Interviewer: The target is a bacterial growth inhibitor with this sequence: MLSIFEHGDVVYLNFDPSHRHEPAGWHYAVVISPFRVNNMTALTLVAPITSSDNGFPLHVRIADGNPIAGFVQVEGLRSLDLGWHESHGVLRHIGALDDDTMERVMGMIAIYTGLDQT

The starting design is a 67-residue minibinder: MIKFSEEESQKLNSAMIMIAAGLSTPEQKQKALDDLDEIERYQAEELGDEEAAEFGRLLREILEKAN

The two are predicted to dock like this:
Amino acid sequence: MLSIFEHGDVVYLNFDPSHRHEPAGWHYAVVISPFRVNNMTALTLVAPITSSDNGFPLHVRIADGNPIAGFVQVEGLRSLDLGWHESHGVLRHIGALDDDTMERVMGMIAIYTGLDQT
Amino acid sequence: MIKFSEEESQKLNSAMIMIAAGLSTPEQKQKALDDLDEIERYQAEELGDEEAAEFGRLLREILEKAN
Repeated sequence: MLSIFEHGDVVYLNFDPSHRHEPAGWHYAVVISPFRVNNMTALTLVAPITSSDNGFPLHVRIADGNPIAGFVQVEGLRSLDLGWHESHGVLRHIGALDDDTMERVMGMIAIYTGLDQT
Repeated sequence: MIKFSEEESQKLNSAMIMIAAGLSTPEQKQKALDDLDEIERYQAEELGDEEAAEFGRLLREILEKAN
């Protein structure tokens, strides 16, 4: 039985090292796409999490009290078949980010994509 | 494992972002719907990949119903 991935879930997974311009090895990421996308399709949109505070404007700091510290990298948004990763033992469920952090993440995503227009 | 081109992946990501954010202009939404329709047709008709075409179709249906 495949796990269900929810908006805000944090996973620790091994990205495919053969993809260009993608981080190699094991990385933390947060699930962005809502359950209905994740459940009905094989694709889940995620954003990577980095420990580096380099001041990049599209990074969103994870608030204290979450299961992981760091910065959500909105510029790194990508879709993955997380069911595949899980079934091959290259994904671990870590926890979930709080609502306040996820609201800030979604606000930055709207800015990044121009979707915050009125 | 489903495989899409880089161009197709960018279009799929844009649609998923619109669904997740719950925001888009009518023009942005229509463009994304058209892109997903093109992906479905290309995958089914040119590549013969019915599984990939179905993912495009399902994502289009979800986006079409989104606010």

How does it sit on the target?

Designer: Every structure and binding effect here is a computed prediction, not a laboratory measurement. On the binder's first helix, Met16, Ile17, Ile19 and Ala20 cover a mostly hydrophobic target surface that includes Ile32, Val37, Leu43, Leu45, Leu77 and Ile109, while binder Asn13 hydrogen-bonds to target Ser79. The third helix lays Phe55, Leu58, Leu59 and Ile62 along the target's stretch from Arg36 to Ala42. The binder's N-terminal loop reaches target Leu43, Asp81 and Trp84.

Interviewer: Assume p.Lys65Glu is introduced into the binder. Is binding predicted to drop?

Designer: No, it's predicted to stay about level. Lys65, on the third helix, has no stable partner, whereas glutamate forms a salt bridge with target Arg36. The charges are complementary, but that brings no clear advantage in this mutant, so the starting design remains the current lead.

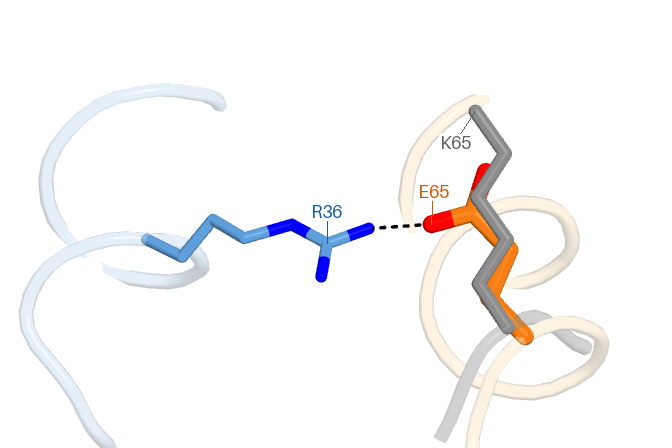
Close-up of p.Lys65Glu, with the old side chain in gray, the new one in orange and target Arg36 in blue. Each close-up shows one of several predicted models, with close polar atoms joined by dashes; the discussion ignores those that don't recur across predictions.

Interviewer: Does p.Ile17Tyr raise, lower or preserve binding?

Designer: It lowers predicted binding sharply. Binder Ile17 nestles among target Leu45, Leu77, Ile109 and Thr113, and with tyrosine the binder has no reliable placement. I infer that a large ring with a hydroxyl is the wrong shape for this mostly aliphatic patch.

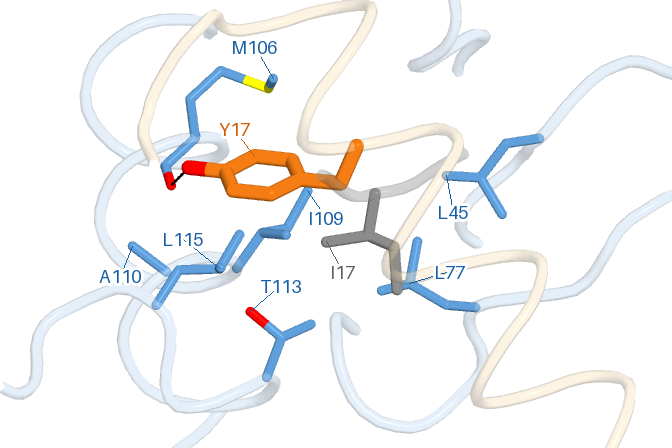
The p.Ile17Tyr site, with target residues including Leu45, Leu77, Ile109 and Thr113.

Interviewer: Is p.Ile17Val worth synthesizing if I want tighter binding?

Designer: No, it's expected to bind far worse. Valine keeps isoleucine's branching and is only one carbon smaller, yet the modelled complex becomes uncertain. Taken with tyrosine, this suggests that the patch around target Leu77 and Ile109 needs to be filled quite exactly.

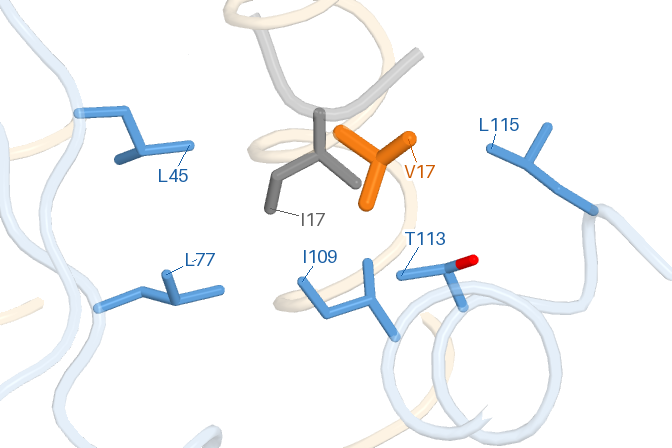
The p.Ile17Val site among target Leu45, Leu77, Ile109, Thr113 and Leu115.

Interviewer: Suppose the binder carries p.Ile2Lys. Should I expect binding to fall?

Designer: Yes, it's predicted to fall a long way. Ile2, in the binder's N-terminal loop, only grazes target Ala42, but the lysine mutant has no convincing bound arrangement. A charge may be unwelcome beside that nonpolar spot, though so light a contact hardly explains the size of the loss.

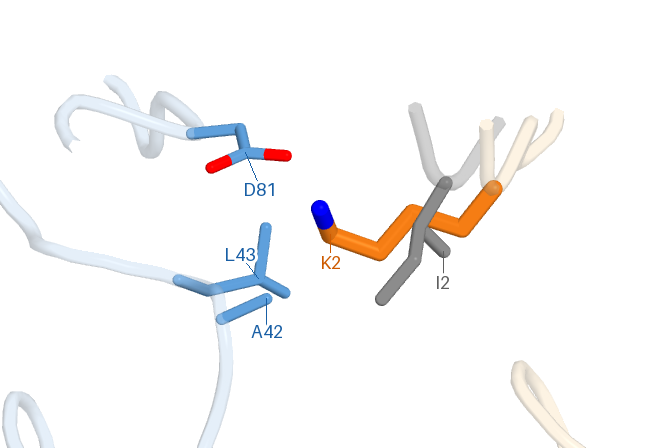
The p.Ile2Lys mutant laid onto the earlier design's pose, near target Ala42, Leu43 and Asp81.

Interviewer: Which way does p.Ala21Gln move binding, if at all?

Designer: Steeply down, in the prediction. Ala21, on the first helix, lightly brushes target Met106 and Leu115, and with glutamine the binder cannot be placed with confidence. Those hydrophobic neighbours probably offer a polar amide nothing to compensate for the water it would shed.

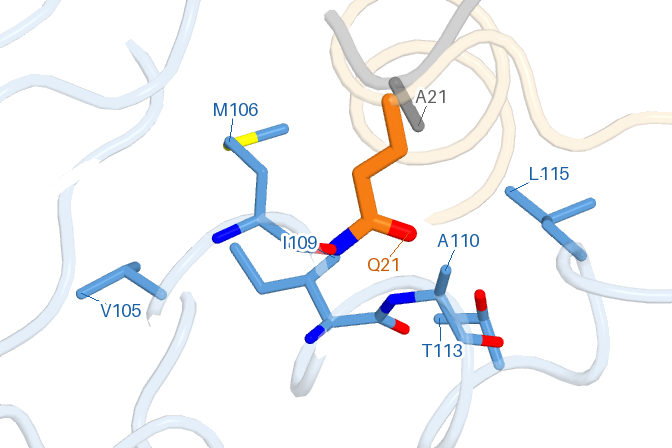
The p.Ala21Gln mutant laid onto the earlier design's pose, with target residues including Met106, Ala110 and Leu115.

Interviewer: Would p.Ser24Met be worth making for a tighter binder?

Designer: No, its computed binding is much worse. Binder Ser24 sits in the loop after the first helix, just skimming target Leu115, and methionine leaves the docking unresolved. A small polar residue may suit this turn, but the contacts don't settle the cause.

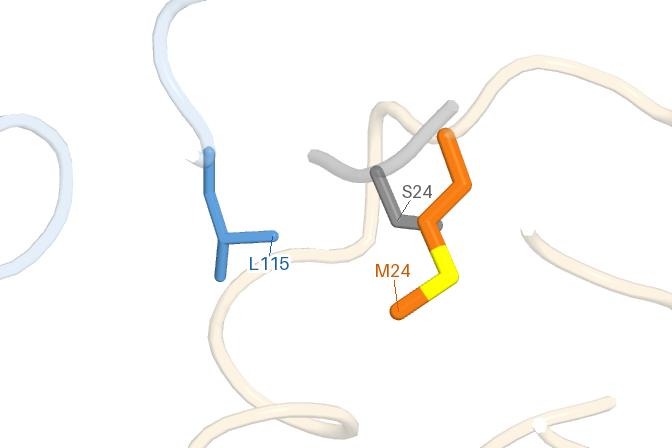
The p.Ser24Met mutant laid onto the earlier design's pose, beside target Leu115.

Interviewer: Assume p.Ala21Leu goes in. Is binding predicted to drop?

Designer: No, it's predicted to rise. Where alanine scarcely reaches target Met106 and Leu115, leucine rests against both and against Ala110. Binder Thr25 also gains contact with target Thr118, while binder Ala20 loses target Ile32. Set beside glutamine, this suggests there is room for a larger side chain provided it is nonpolar. This mutant becomes the current lead.

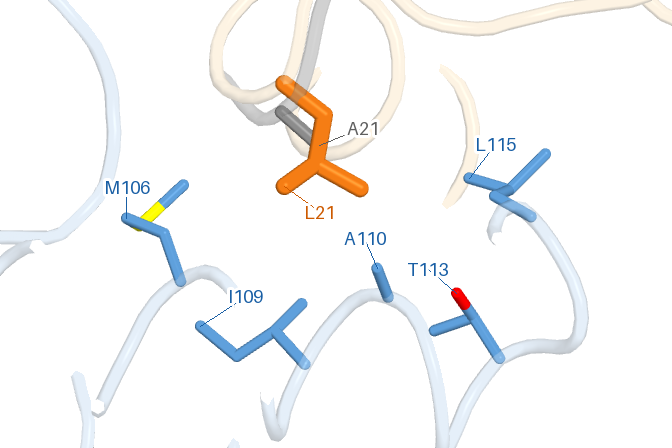
The p.Ala21Leu site with target Met106, Ile109, Ala110, Thr113 and Leu115.

Interviewer: On that background, does p.Met18Leu strengthen, weaken or preserve binding?

Designer: It weakens predicted binding greatly. Met18, on the first helix, lies against target Leu115, and the leucine mutant yields no dependable complex. Both side chains are hydrophobic, so shape may be the issue: methionine's flexible, unbranched chain can settle where a branched one cannot.

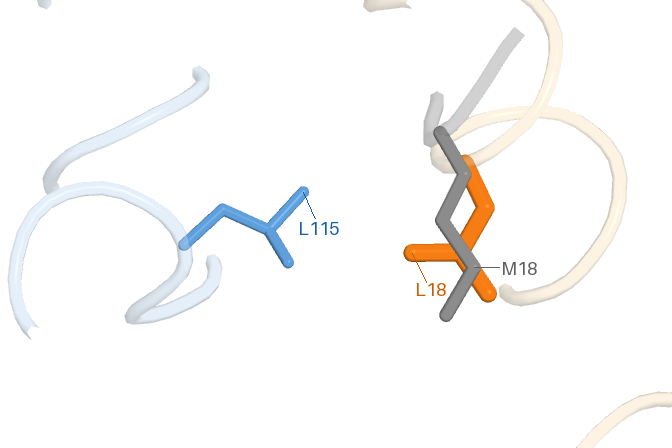
The p.Met18Leu site next to target Leu115.

Interviewer: Is p.Leu12Ile worth synthesizing for higher affinity?

Designer: Yes, likely so, as it's predicted to bind better. Leu12, on the first helix, has only glancing contact with target Leu43. Isoleucine keeps that and also brushes target Ser79, a difference too faint to explain the gain. The current lead now carries both Ile12 and Leu21.

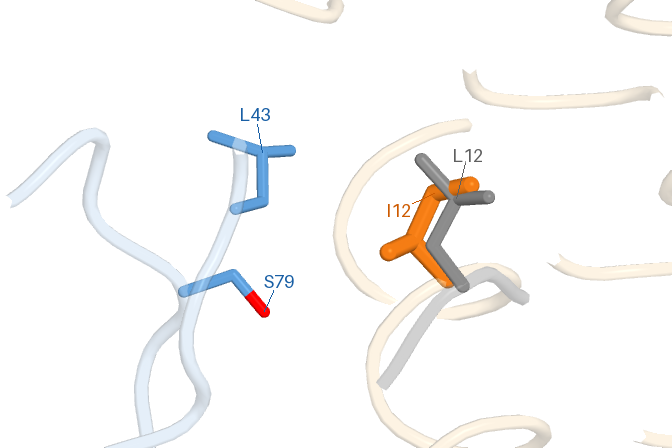
The p.Leu12Ile site with target Leu43 and Ser79.

Interviewer: If p.Asn13Tyr is added, is binding expected to decline?

Designer: Yes, a large decline is predicted. Asn13, on the first helix, leans on target Leu45 and hydrogen-bonds to target Ser79, both on strands. With tyrosine, no trustworthy binding mode emerges. The short amide probably fits the distance to the serine, whereas a long ring would overshoot it and crowd the surface.

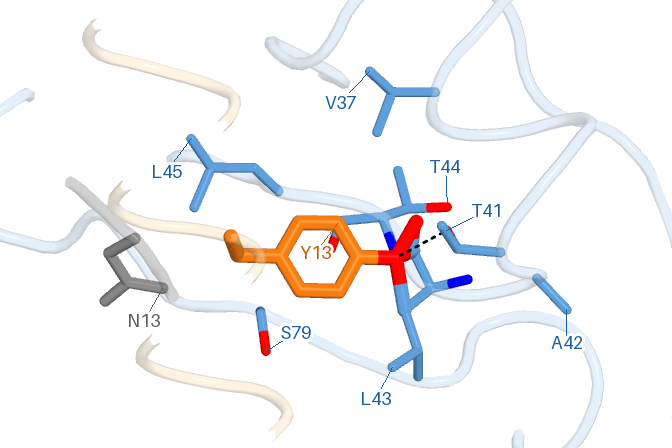
The p.Asn13Tyr site, with target residues including Leu43, Leu45 and Ser79.

Interviewer: Tell me whether p.Ile2Tyr raises, lowers or preserves binding.

Designer: It lowers it, by prediction. In the current lead, binder Ile2 rests against target Ala42. Tyrosine gives that up for a faint touch on target Asp81, and binder Phe4 loses its contact with target Leu43. The ring seems to unsettle the way the N-terminal loop lies.

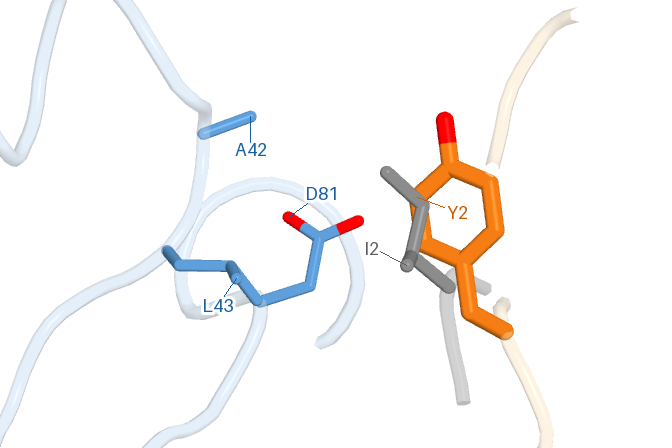
The p.Ile2Tyr site near target Ala42, Leu43 and Asp81.

Interviewer: Is p.Ile62Lys a good candidate to make for tighter binding?

Designer: No, it's expected to bind much more weakly. Ile62, on the third helix, sits against target Arg36, Val37 and Met40, and the lysine mutant has no well-defined position on the target. It likely trades compact hydrophobic packing for a positive charge close to the arginine's own.

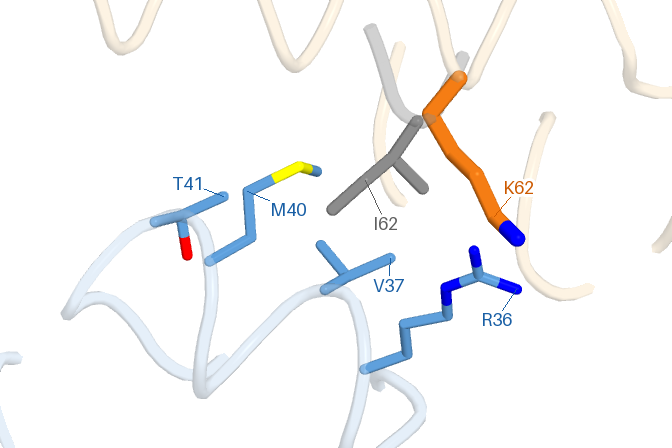
The p.Ile62Lys site with target Arg36, Val37, Met40 and Thr41.

Interviewer: Assume the replacement is p.Ile2Phe. Does predicted binding drop?

Designer: Yes, it's predicted to drop heavily. Isoleucine's packing against target Ala42 gives way to a slight touch on target Thr41. Binder Met16 picks up target Thr44, but that doesn't compensate. Since phenylalanine has no hydroxyl, tyrosine's trouble is probably more than polarity: an aromatic ring itself appears to fit poorly.

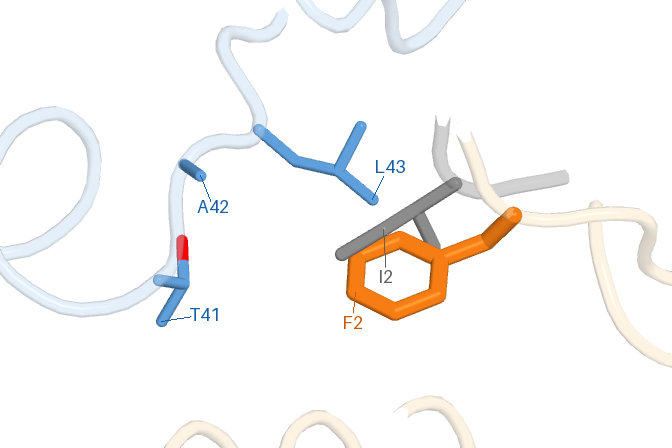
The p.Ile2Phe site beside target Thr41, Ala42 and Leu43.

Interviewer: Does binding go up, go down or hold with p.Met18Ile?

Designer: Computed binding goes down. In the current lead, binder Met18 only skims target Leu115, and isoleucine actually packs against it more fully, so the contacts don't account for the loss. Both branched replacements fare worse than methionine, which may reflect a preference for its flexibility.

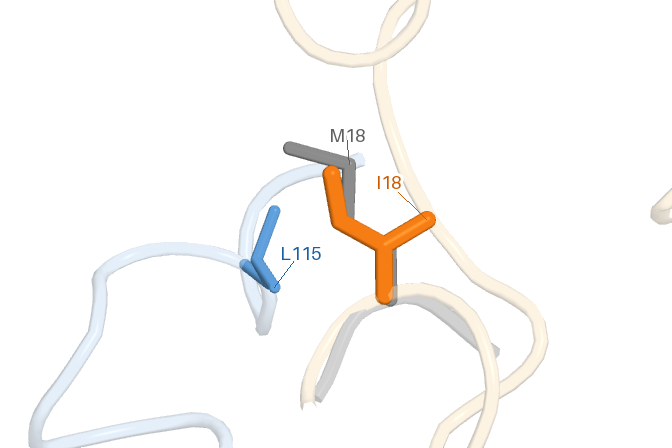
The p.Met18Ile site beside target Leu115.

Interviewer: With Ile12 and Leu21 in the binder, is p.Ile17Tyr worth synthesizing?

Designer: No, it's again predicted to bind far worse. Binder Ile17 here sits against target Ile109 and Thr113, and tyrosine leaves the complex uncertain. Seeing this in both backgrounds supports a local mismatch in shape.

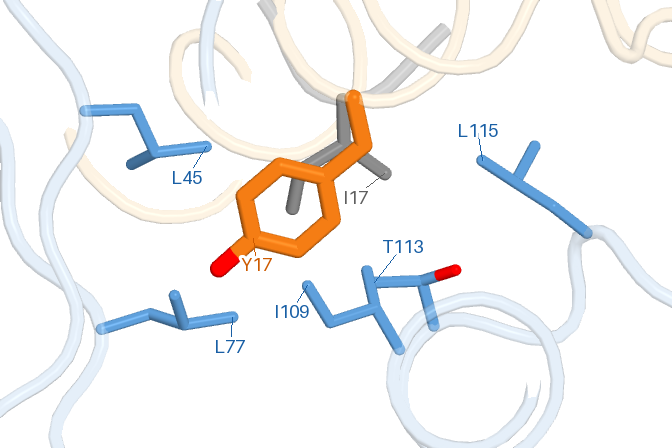
The p.Ile17Tyr site among target Leu45, Leu77, Ile109, Thr113 and Leu115.

Interviewer: Suppose p.Ile2Gln is introduced. Is a loss of binding predicted?

Designer: Yes, a large one is predicted. Glutamine loses isoleucine's hold on target Ala42 and finds no lasting partner. Binder Phe4 comes off target Leu43, although binder Met16 gains target Thr44. Charged, aromatic and neutral polar replacements all fall short, so I infer that a compact aliphatic side chain helps seat this loop.

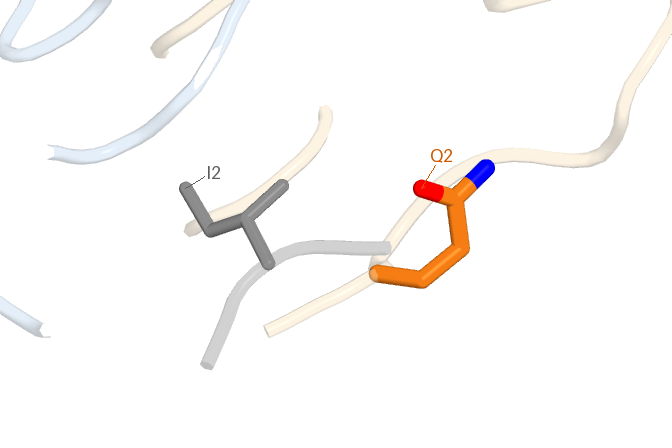
The p.Ile2Gln site, with the old binder laid onto the new pose and no target residue close enough to be drawn.

Interviewer: Does p.Gln28Thr raise, lower or maintain binding?

Designer: It lowers modelled binding severely. Gln28, on the second helix, lightly touches target Leu115 and Thr118 in the current lead, and the threonine mutant can't be docked reliably. Threonine is shorter and less comfortable in helices, which might matter, but those light contacts alone don't explain it.

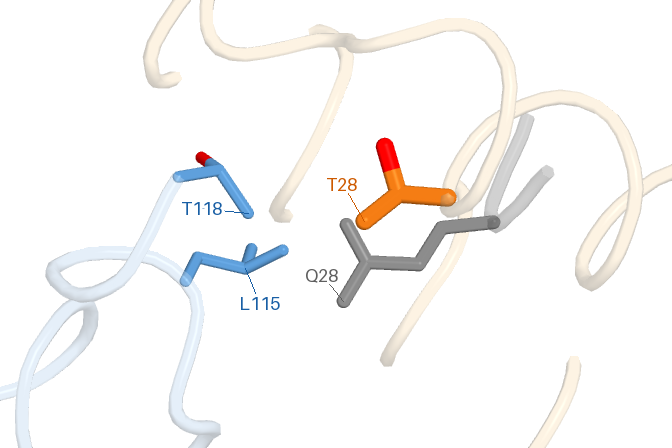
The p.Gln28Thr site with target Leu115 and Thr118.

Interviewer: Is p.Lys65Glu worth making on the current lead, if my goal is tighter binding?

Designer: Yes, likely worth it, as it's predicted to bind far better. Binder Lys65 again lacks a steady partner, and glutamate forms a salt bridge with target Arg36. The same bridge makes little difference in the starting design. Perhaps Ile12 and Leu21 seat the binder so that it pays off, though the contacts don't show why. The replacement is kept.

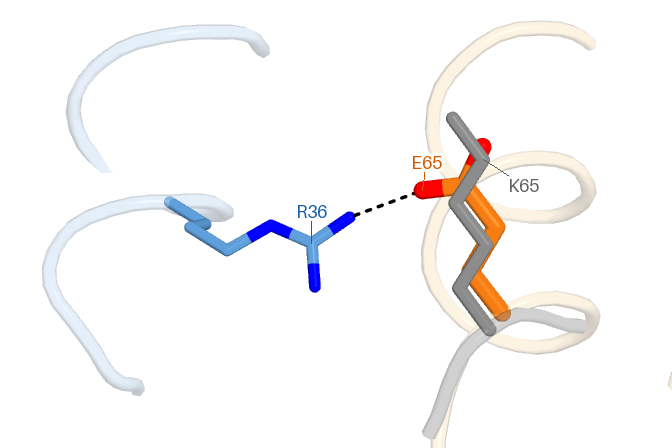
The p.Lys65Glu site with target Arg36.

Interviewer: Which design comes out best overall?

Designer: The one combining p.Leu12Ile, p.Ala21Leu and p.Lys65Glu. It has a confidently modelled interface and is predicted to bind far better than the start. Its sequence is: MIKFSEEESQKINSAMIMIALGLSTPEQKQKALDDLDEIERYQAEELGDEEAAEFGRLLREILEEAN

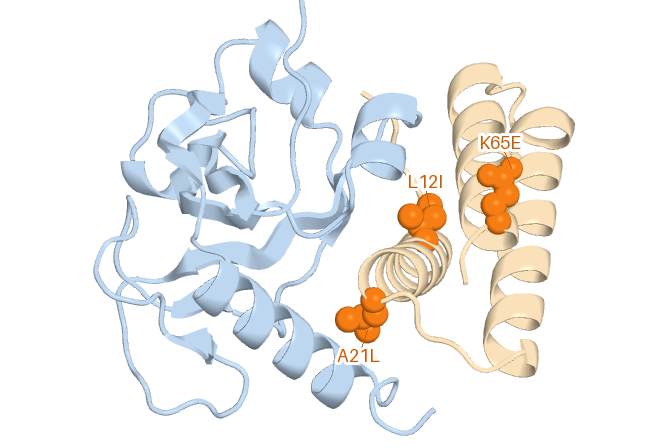
The whole final complex, with the target in pale blue, the binder in pale orange and the side chains that differ from the start as orange spheres.

Interviewer: What does this target want from a binder?

Designer: The predictions favor closely fitted hydrophobic side chains on the first helix: Ile17 against target Leu77, Ile109 and Thr113, and Leu21 against target Met106, Ala110 and Leu115. Beside them, binder Asn13 supplies a short hydrogen-bonding partner for target Ser79. On the third helix they favor nonpolar Ile62 against target Val37 and Met40 and, with Ile12 and Leu21 present, an acidic Glu65 facing target Arg36. Binder Met16, Ile19, Phe55 and Leu59 also carry the interface, though no mutant probes them.

At the binder's edges, the predictions favor Ile2, Ile12, Met18, Ser24 and Gln28, so a light contact is no sign that a position is free to change. They argue against aromatic rings at binder positions 2, 13 and 17, shortening position 17, branching at 18, glutamine at 2 or 21, and lysine at 2 or 62.